User: The target is a bacterial BMC domain-containing protein.

Target sequence: MRNALGMVETMGNVGVVEASDAMVKAAEVTLVGKVNVGGGIVTTFIRGDVAAVKAATDAGAAAAERVGELRSVHVIPRPDAEIEKIVPHLNS

Starting binder: QSALELFRRFAESKSIREYFSKNPELRDEIIKELRELPDDYAEEVAEMLEKFRRIIDGAKSEEDLEAILTFALSVFLKFIQELRRAQ

Folding the sequences together gives this model.
């Protein structure tokens, strides 16, 4: 039910902080991790129902573009069981 | 077989090569972390790569595949970093 997975990838930590803030304010989603991808690129991850995640990632992308460079946005609407097993590694 | 060799073989597939052509920073960071990983962790890496293979094989469209690769390879980086800290 609340298992959609959203991703916003930005250049730099300022963009990812602004995107993360915008996402949790725009919809009922939970931040579940952040990954420094290398080269100054940072990706933040959220969970919630699919409509909330889509609304949140839209808001996060807009926020990222206002303060920096948006690299990508992705949503996995219904992650399968194998995906669910590895999600906890994001929160380390 | 070392964790780095396991990863290189895993990454030979067309979809992963294409993903890394667009995302070279993540590829480079994963390789950097794998070079610092003790050989003792090769089996843990092999097991995680097998899970990723199943996840990637389950993708149903190109859009799904791109999202899944972004997620899985980001998790892989975190996983390697966790293994390095656990020693």
């Amino acid at each position: 039910m609340r298992n959609a997975l959203g991703m916003v990838e930005t250049m730099g930590n300022v963009g990812v902080v602004e995107a993360s803030d915008a996402m949790v304010k725009a919809a009922e989603v939970t931040l579940v991790g952040k990954v420094n991808v290398g080269g100054g690129i940072v990706t933040t991850f959220i969970r919630g129902d699919v409509a909330a995640v889509k609304a949140a990632t839209d808001a996060g992308a807009a926020a990222a573009e206002r303060v920096g460079e948006l690299r990508s946005v992705h949503v996995i609407p219904r992650p399968d069981a194998e995906i669910e097993k590895i999600v906890p590694h994001l929160n380390s | 077989q070392s964790a780095l060799e396991l990863f290189r073989r895993f990454a030979e597939s067309k979809s992963i090569r294409e993903y890394f052509s667009k995302n070279p920073e993540l590829r480079d960071e994963i390789i950097k972390e794998l070079r610092e990983l003790p050989d003792d962790y090769a089996e843990e890496v092999a097991e995680m790569l097998e899970k990723f293979r199943r996840i990637i094989d389950g993708a149903k469209s190109e859009e799904d595949l791109e999202a899944i690769l972004t997620f899985a390879l980001s998790v892989f980086l975190k996983f390697i970093q966790e293994l390095r800290r656990a020693q």

Reply: All structures and effects on binding described here are computed rather than measured.

User: What does the binder replacement E66T, in helix 5, do?

Reply: Predicted affinity stays about the same. Threonine rests against the target's H74 just as glutamate does, so the charge seems unimportant there. The starting design stays.

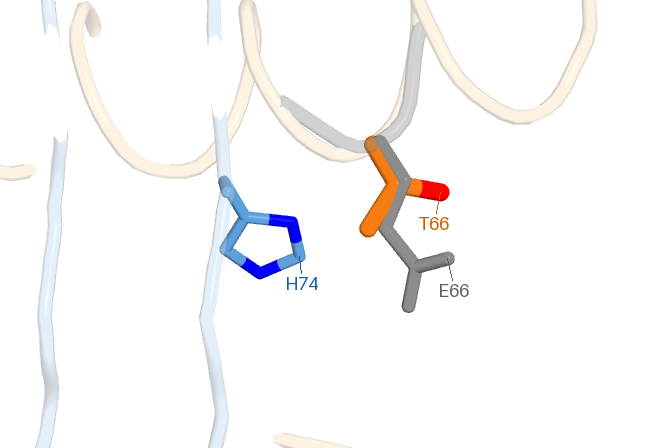
E66T beside target H74, with the old side chain gray, the new one orange and target residues blue. Here and below, any dashes link polar atoms that lie close in one sampled model; the text counts only contacts that most of the models share.

User: And A72V, in the same helix?

Reply: It is expected to enhance affinity, and gives the best design so far. Alanine has no steady contact with the target, while valine grazes its I86. A little more nonpolar surface may help, but so light a touch hardly explains the gain.

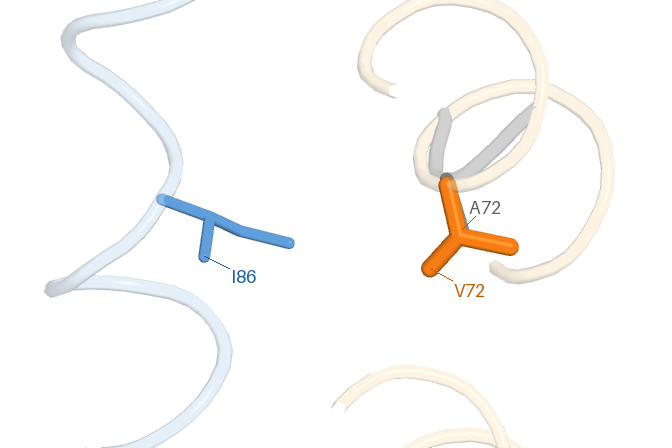
A72V with target I86.

User: What about E29A in helix 3, with I68R and F71L in helix 5?

Reply: The modelled interaction gets stronger, and all three carry forward alongside A72V. Binder I68 only brushes target I76, whereas arginine forms a salt bridge with target D80 and lies against I83. At position 71, leucine keeps the target's L5, I83 and I86 and meets F45, giving up M7, I76, V87 and L90. Binder A29 retains target V37 but leaves G38. Charge pairing beside a hydrophobic patch is a plausible benefit, though this step isolates no single replacement.

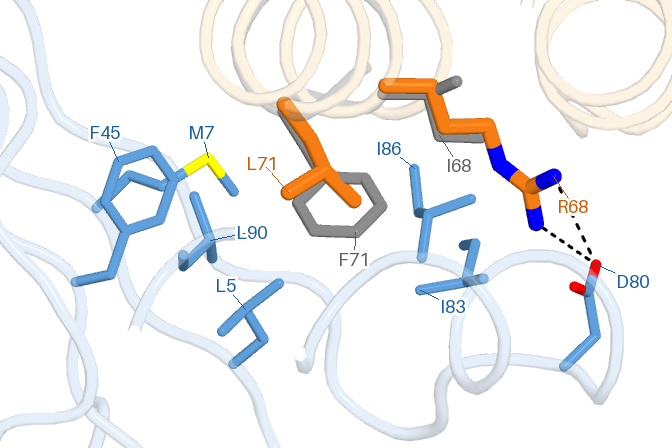
F71L and I68R among target L5, F45, D80, I83 and I86.

User: How does V75Y in helix 5 fare?

Reply: It is expected to reduce affinity, so valine stays. Both side chains touch the target's I86, H89 and L90, but with tyrosine, binder M48 and F79 lose target H89, and binder F52 loses target I86. The bulky ring probably disturbs its neighbours' packing.

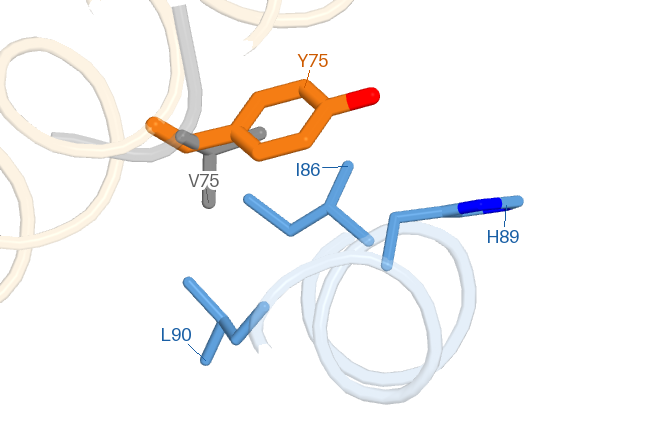
V75Y with target I86, H89 and L90.

User: What happens with E25G in helix 3, plus S74F and K78L in helix 5?

Reply: The modelled interaction gets weaker, and the step is dropped. Glycine gives up the salt bridge to target R71 and the contact with I41. Leucine gains target L90 but cannot make lysine's hydrogen bonds to the backbone of K34 and S92. Phenylalanine extends serine's contacts with target V35 and F45 to V37 and T43. Lost polar contacts, crowding or a helix loosened by glycine could each contribute.

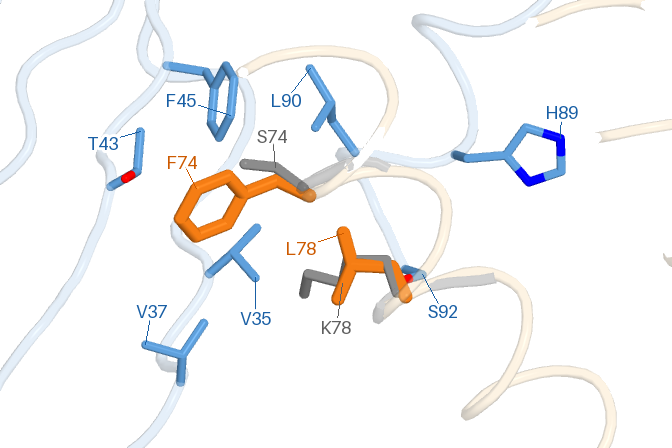
K78L and S74F near target V35, V37, T43, F45, L90 and S92.

User: And E25D alone?

Reply: Expected affinity barely changes, and the binder keeps E25. The shorter aspartate still touches target I41 but loses the salt bridge to R71, suggesting that this pairing contributes little.

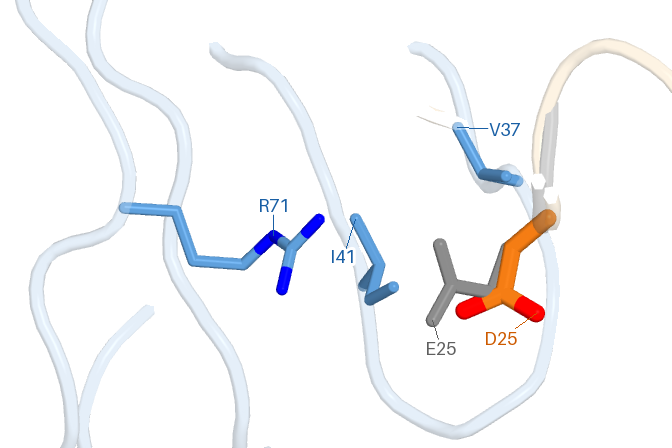
E25D with target V37, I41 and R71.

User: What about N23E in a loop, with K78I and E82A in the binder's helix 5?

Reply: Predicted binding holds level, so none is adopted. Where asparagine only skims the target, glutamate pairs with its R71 but also approaches the like-charged E9. Isoleucine keeps target V35 and trades lysine's backbone hydrogen bonds for contact with L90. Alanine loses the hydrogen bonds to target H89 and S92. Gains and losses may cancel, or each may be small.

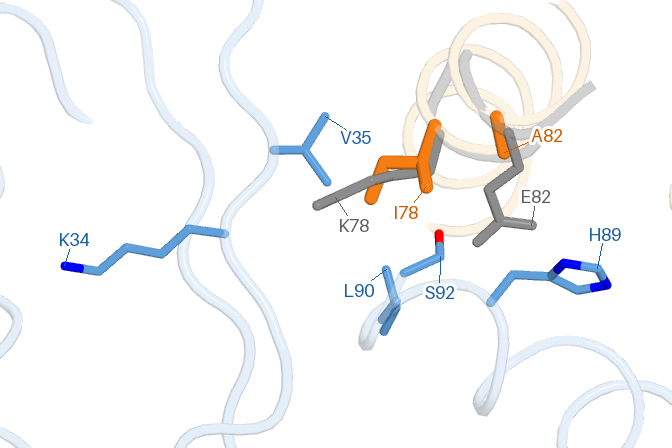
Binder K78I and E82A with target K34, V35, H89, L90 and S92.

User: What does S74N do?

Reply: The modelled interaction is about as strong as before, and serine remains. Asparagine sits against the same target residues, V35 and F45, while binder L77 settles onto target V37. A somewhat larger neutral side chain apparently fits.

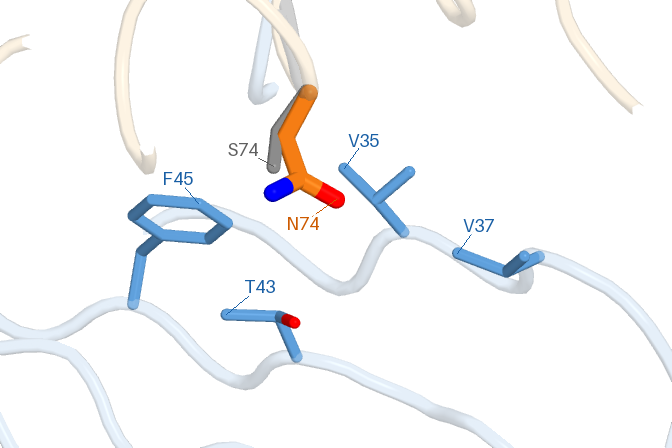
S74N with target V35, V37, T43 and F45.

User: How about F52Y in helix 4, with A67E and T70R in helix 5?

Reply: This step is expected to reduce affinity sharply and is discarded. Arginine keeps threonine's contacts with target M7 and H74, adding a salt bridge to E9 and a hydrogen bond to S72. Tyrosine still meets target I86, and glutamate H74 and I76. However, binder L26 leaves target V37, and the target's H89 loses its contact with binder F79 and its hydrogen bond to binder E82. Long charged side chains in a closely packed area may shift the binder, outweighing the new bonds.

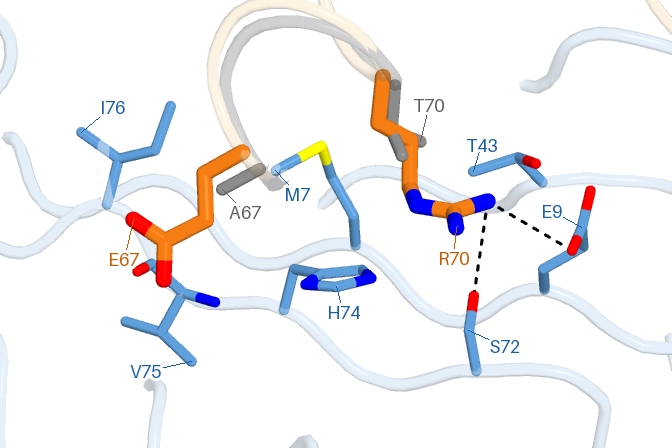
T70R and A67E near target M7, E9, S72, H74 and I76.

User: And E66P?

Reply: Predicted affinity is essentially unchanged, and the replacement is not kept. Either residue only grazes target H74. Proline often disrupts helices, but may be tolerated this early in helix 5.

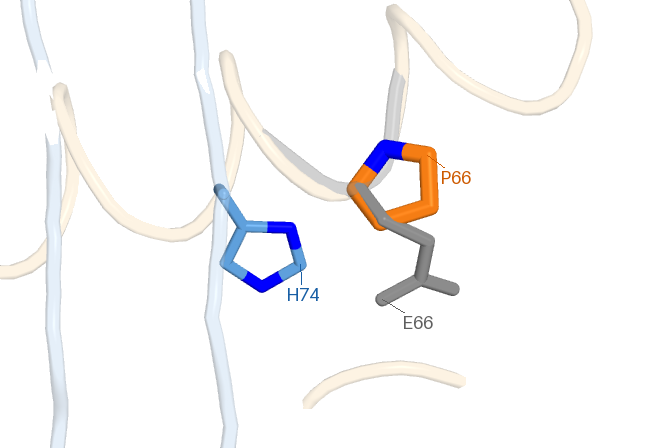
E66P with target H74.

User: What comes of I55Y in helix 4, with D64Y and T70I in helix 5?

Reply: The modelled interaction weakens, so the best design so far stands. Binder Y55 covers target E82, I83 and I86 as isoleucine does, and binder Y64 turns a faint touch on target I76 into packing against I76 and P77. But position 70 loses its hydrogen bond to target H74, binder R54 its salt bridge to target E82, and binder R68 its contact with target I83. The added bulk may unsettle neighbouring contacts.

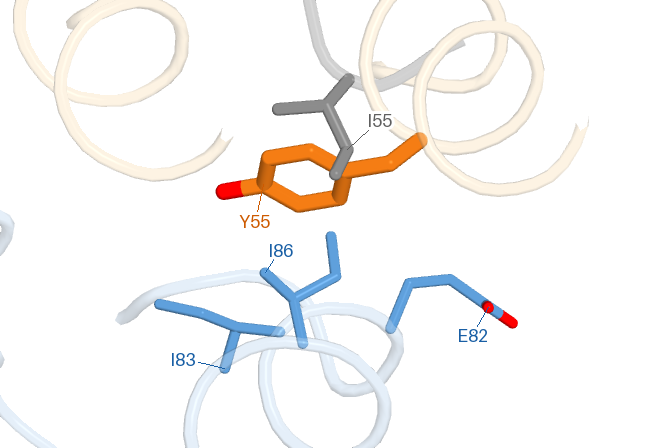
I55Y with target E82, I83 and I86.

User: What if F52Y comes with S74E and L77F in helix 5?

Reply: That is expected to reduce affinity, and none carries forward. Tyrosine keeps target I86, and phenylalanine presses on V35 and V37, which leucine only skims, while binder A29 loses target V37. Glutamate gains a hydrogen bond to target T43 but brings negative charge near E9 and against the nonpolar V35 and F45. That mismatch is a plausible cause, though it is not tested alone.

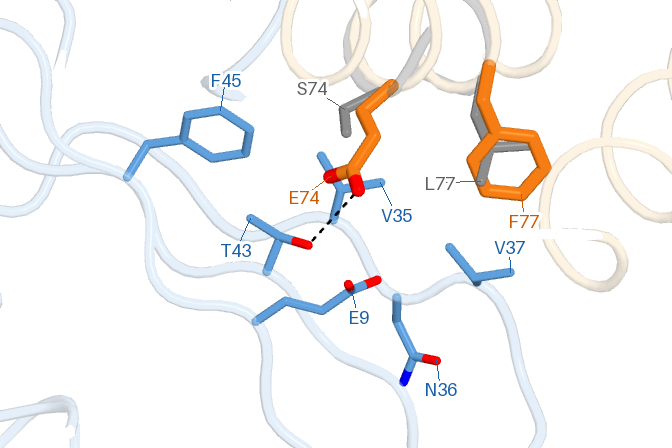
S74E and L77F near target E9, V35, V37, T43 and F45.

User: And L26R in helix 3, with A67I and L77R?

Reply: Binding gets weaker in the model, so these are set aside. Binder R26 keeps target V37 and adds a salt bridge to E9, while binder R77 hydrogen-bonds to the backbone of target N36. Isoleucine touches target H74 and I76 as alanine does, but nearby binder T70 loses target M7 and its hydrogen bond to H74. Position 67 may have little room for a branched side chain.

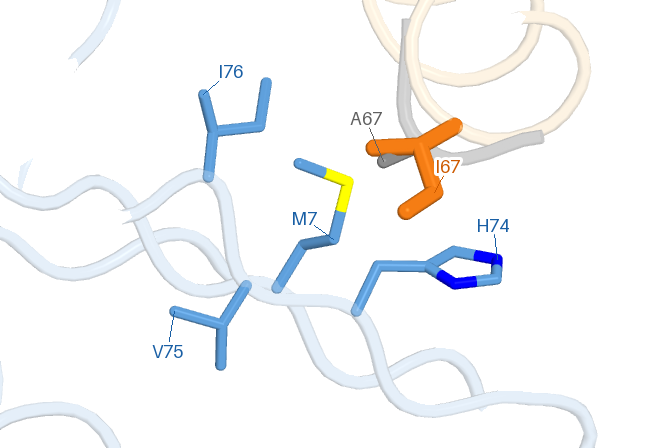
A67I with target M7, H74, V75 and I76.

User: What about A29S and V72A, with R54K in helix 4?

Reply: No clear change in affinity is predicted, and the best design so far is retained. Serine swaps packing on target V37 for a hydrogen bond to its backbone. Lysine touches target E82 without arginine's salt bridge. Alanine, like valine, grazes target I86. Undoing A72V has no evident cost in this combination, which the contacts do not explain.

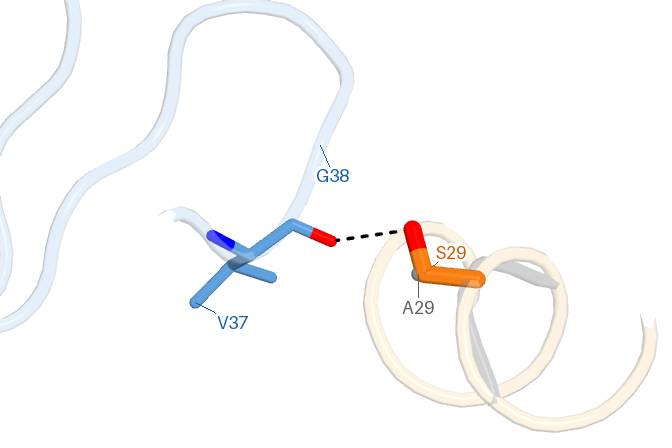
A29S with target V37 and G38.

User: How do N23Y, S74G and, also in helix 5, F79Y fare?

Reply: The modelled strength stays similar, and none is kept. Position 23 remains at the fringe, near target E9 and R71, and position 79 still rests on target H89. Glycine loses target F45 and most contact with V35, perhaps offset by binder K78 gaining packing and a backbone hydrogen bond at target L90.

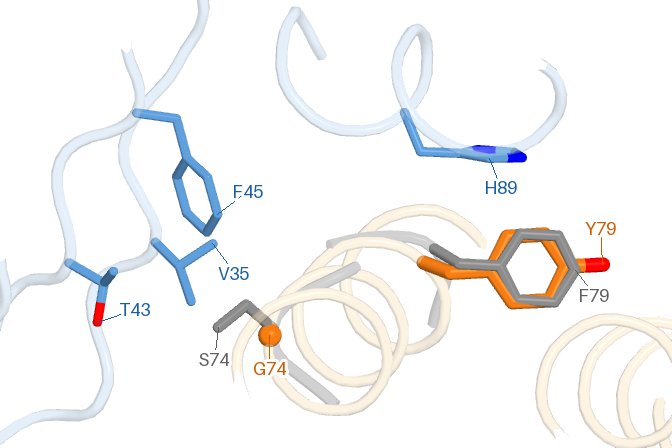
S74G and F79Y with target V35, T43, F45 and H89.

User: And K22M in helix 2, with T70N and binder E82K?

Reply: Expected affinity is again about level, so nothing changes. Methionine, like lysine, hardly reaches target R71. Asparagine keeps target M7 and H74 without threonine's hydrogen bond, suggesting that bond is dispensable. Binder K82 hydrogen-bonds to the backbone of target H89 and N91, in place of glutamate's bonds to H89 and S92.

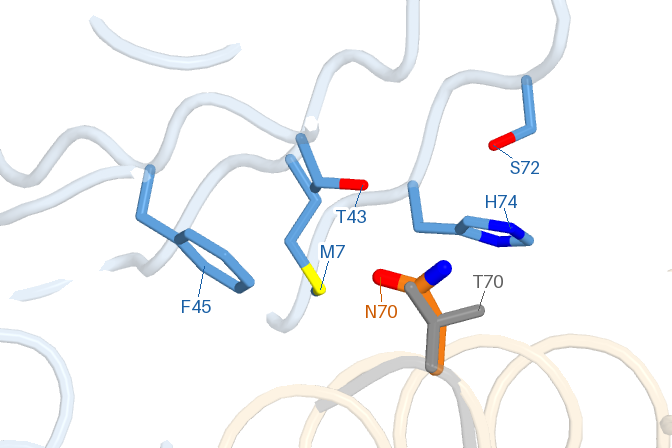
T70N with target M7, T43, F45, S72 and H74.

User: Which design is best overall, and what does this target want?

Reply: The best predicted binder carries E29A, I68R, F71L and A72V, and its interface is modelled with confidence.

Final sequence: QSALELFRRFAESKSIREYFSKNPELRDAIIKELRELPDDYAEEVAEMLEKFRRIIDGAKSEEDLEARLTLVLSVFLKFIQELRRAQ

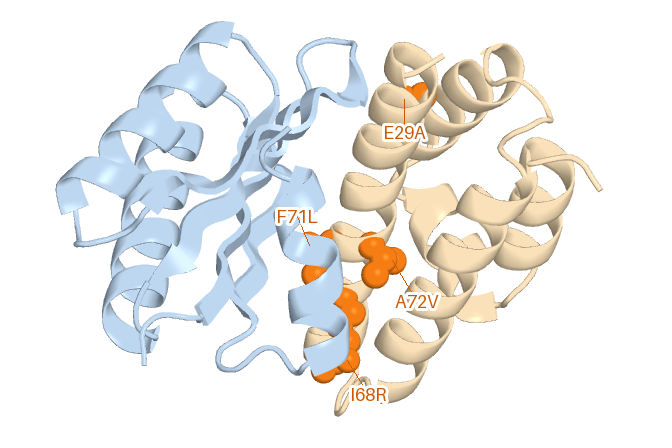
The final complex, with the target pale blue, the binder pale orange and side chains that differ from the start as orange spheres.

The predictions favor a hydrophobic centre on helix 5, with binder L71 against target L5, F45, I83 and I86, and binder V75 against target I86, H89 and L90. Binder M48, F52, I55 and F79 extend that nonpolar surface, and valine at 72 helps when introduced alone. At the edges, the favored combination pairs binder R68 with target D80 and places binder A29, alongside L26, on target V37.

Small neutral side chains appear to suit binder positions 67, 70 and 74, which face the target's strands. Binder positions 23, 66 and 82 are more permissive. The predictions disfavor tyrosine at 75 and, with evidence only from combined replacements, tyrosine at 52 or 55 and bulky or charged residues at 67, 70 and 74. They also argue against adding a salt bridge at the expense of existing packing.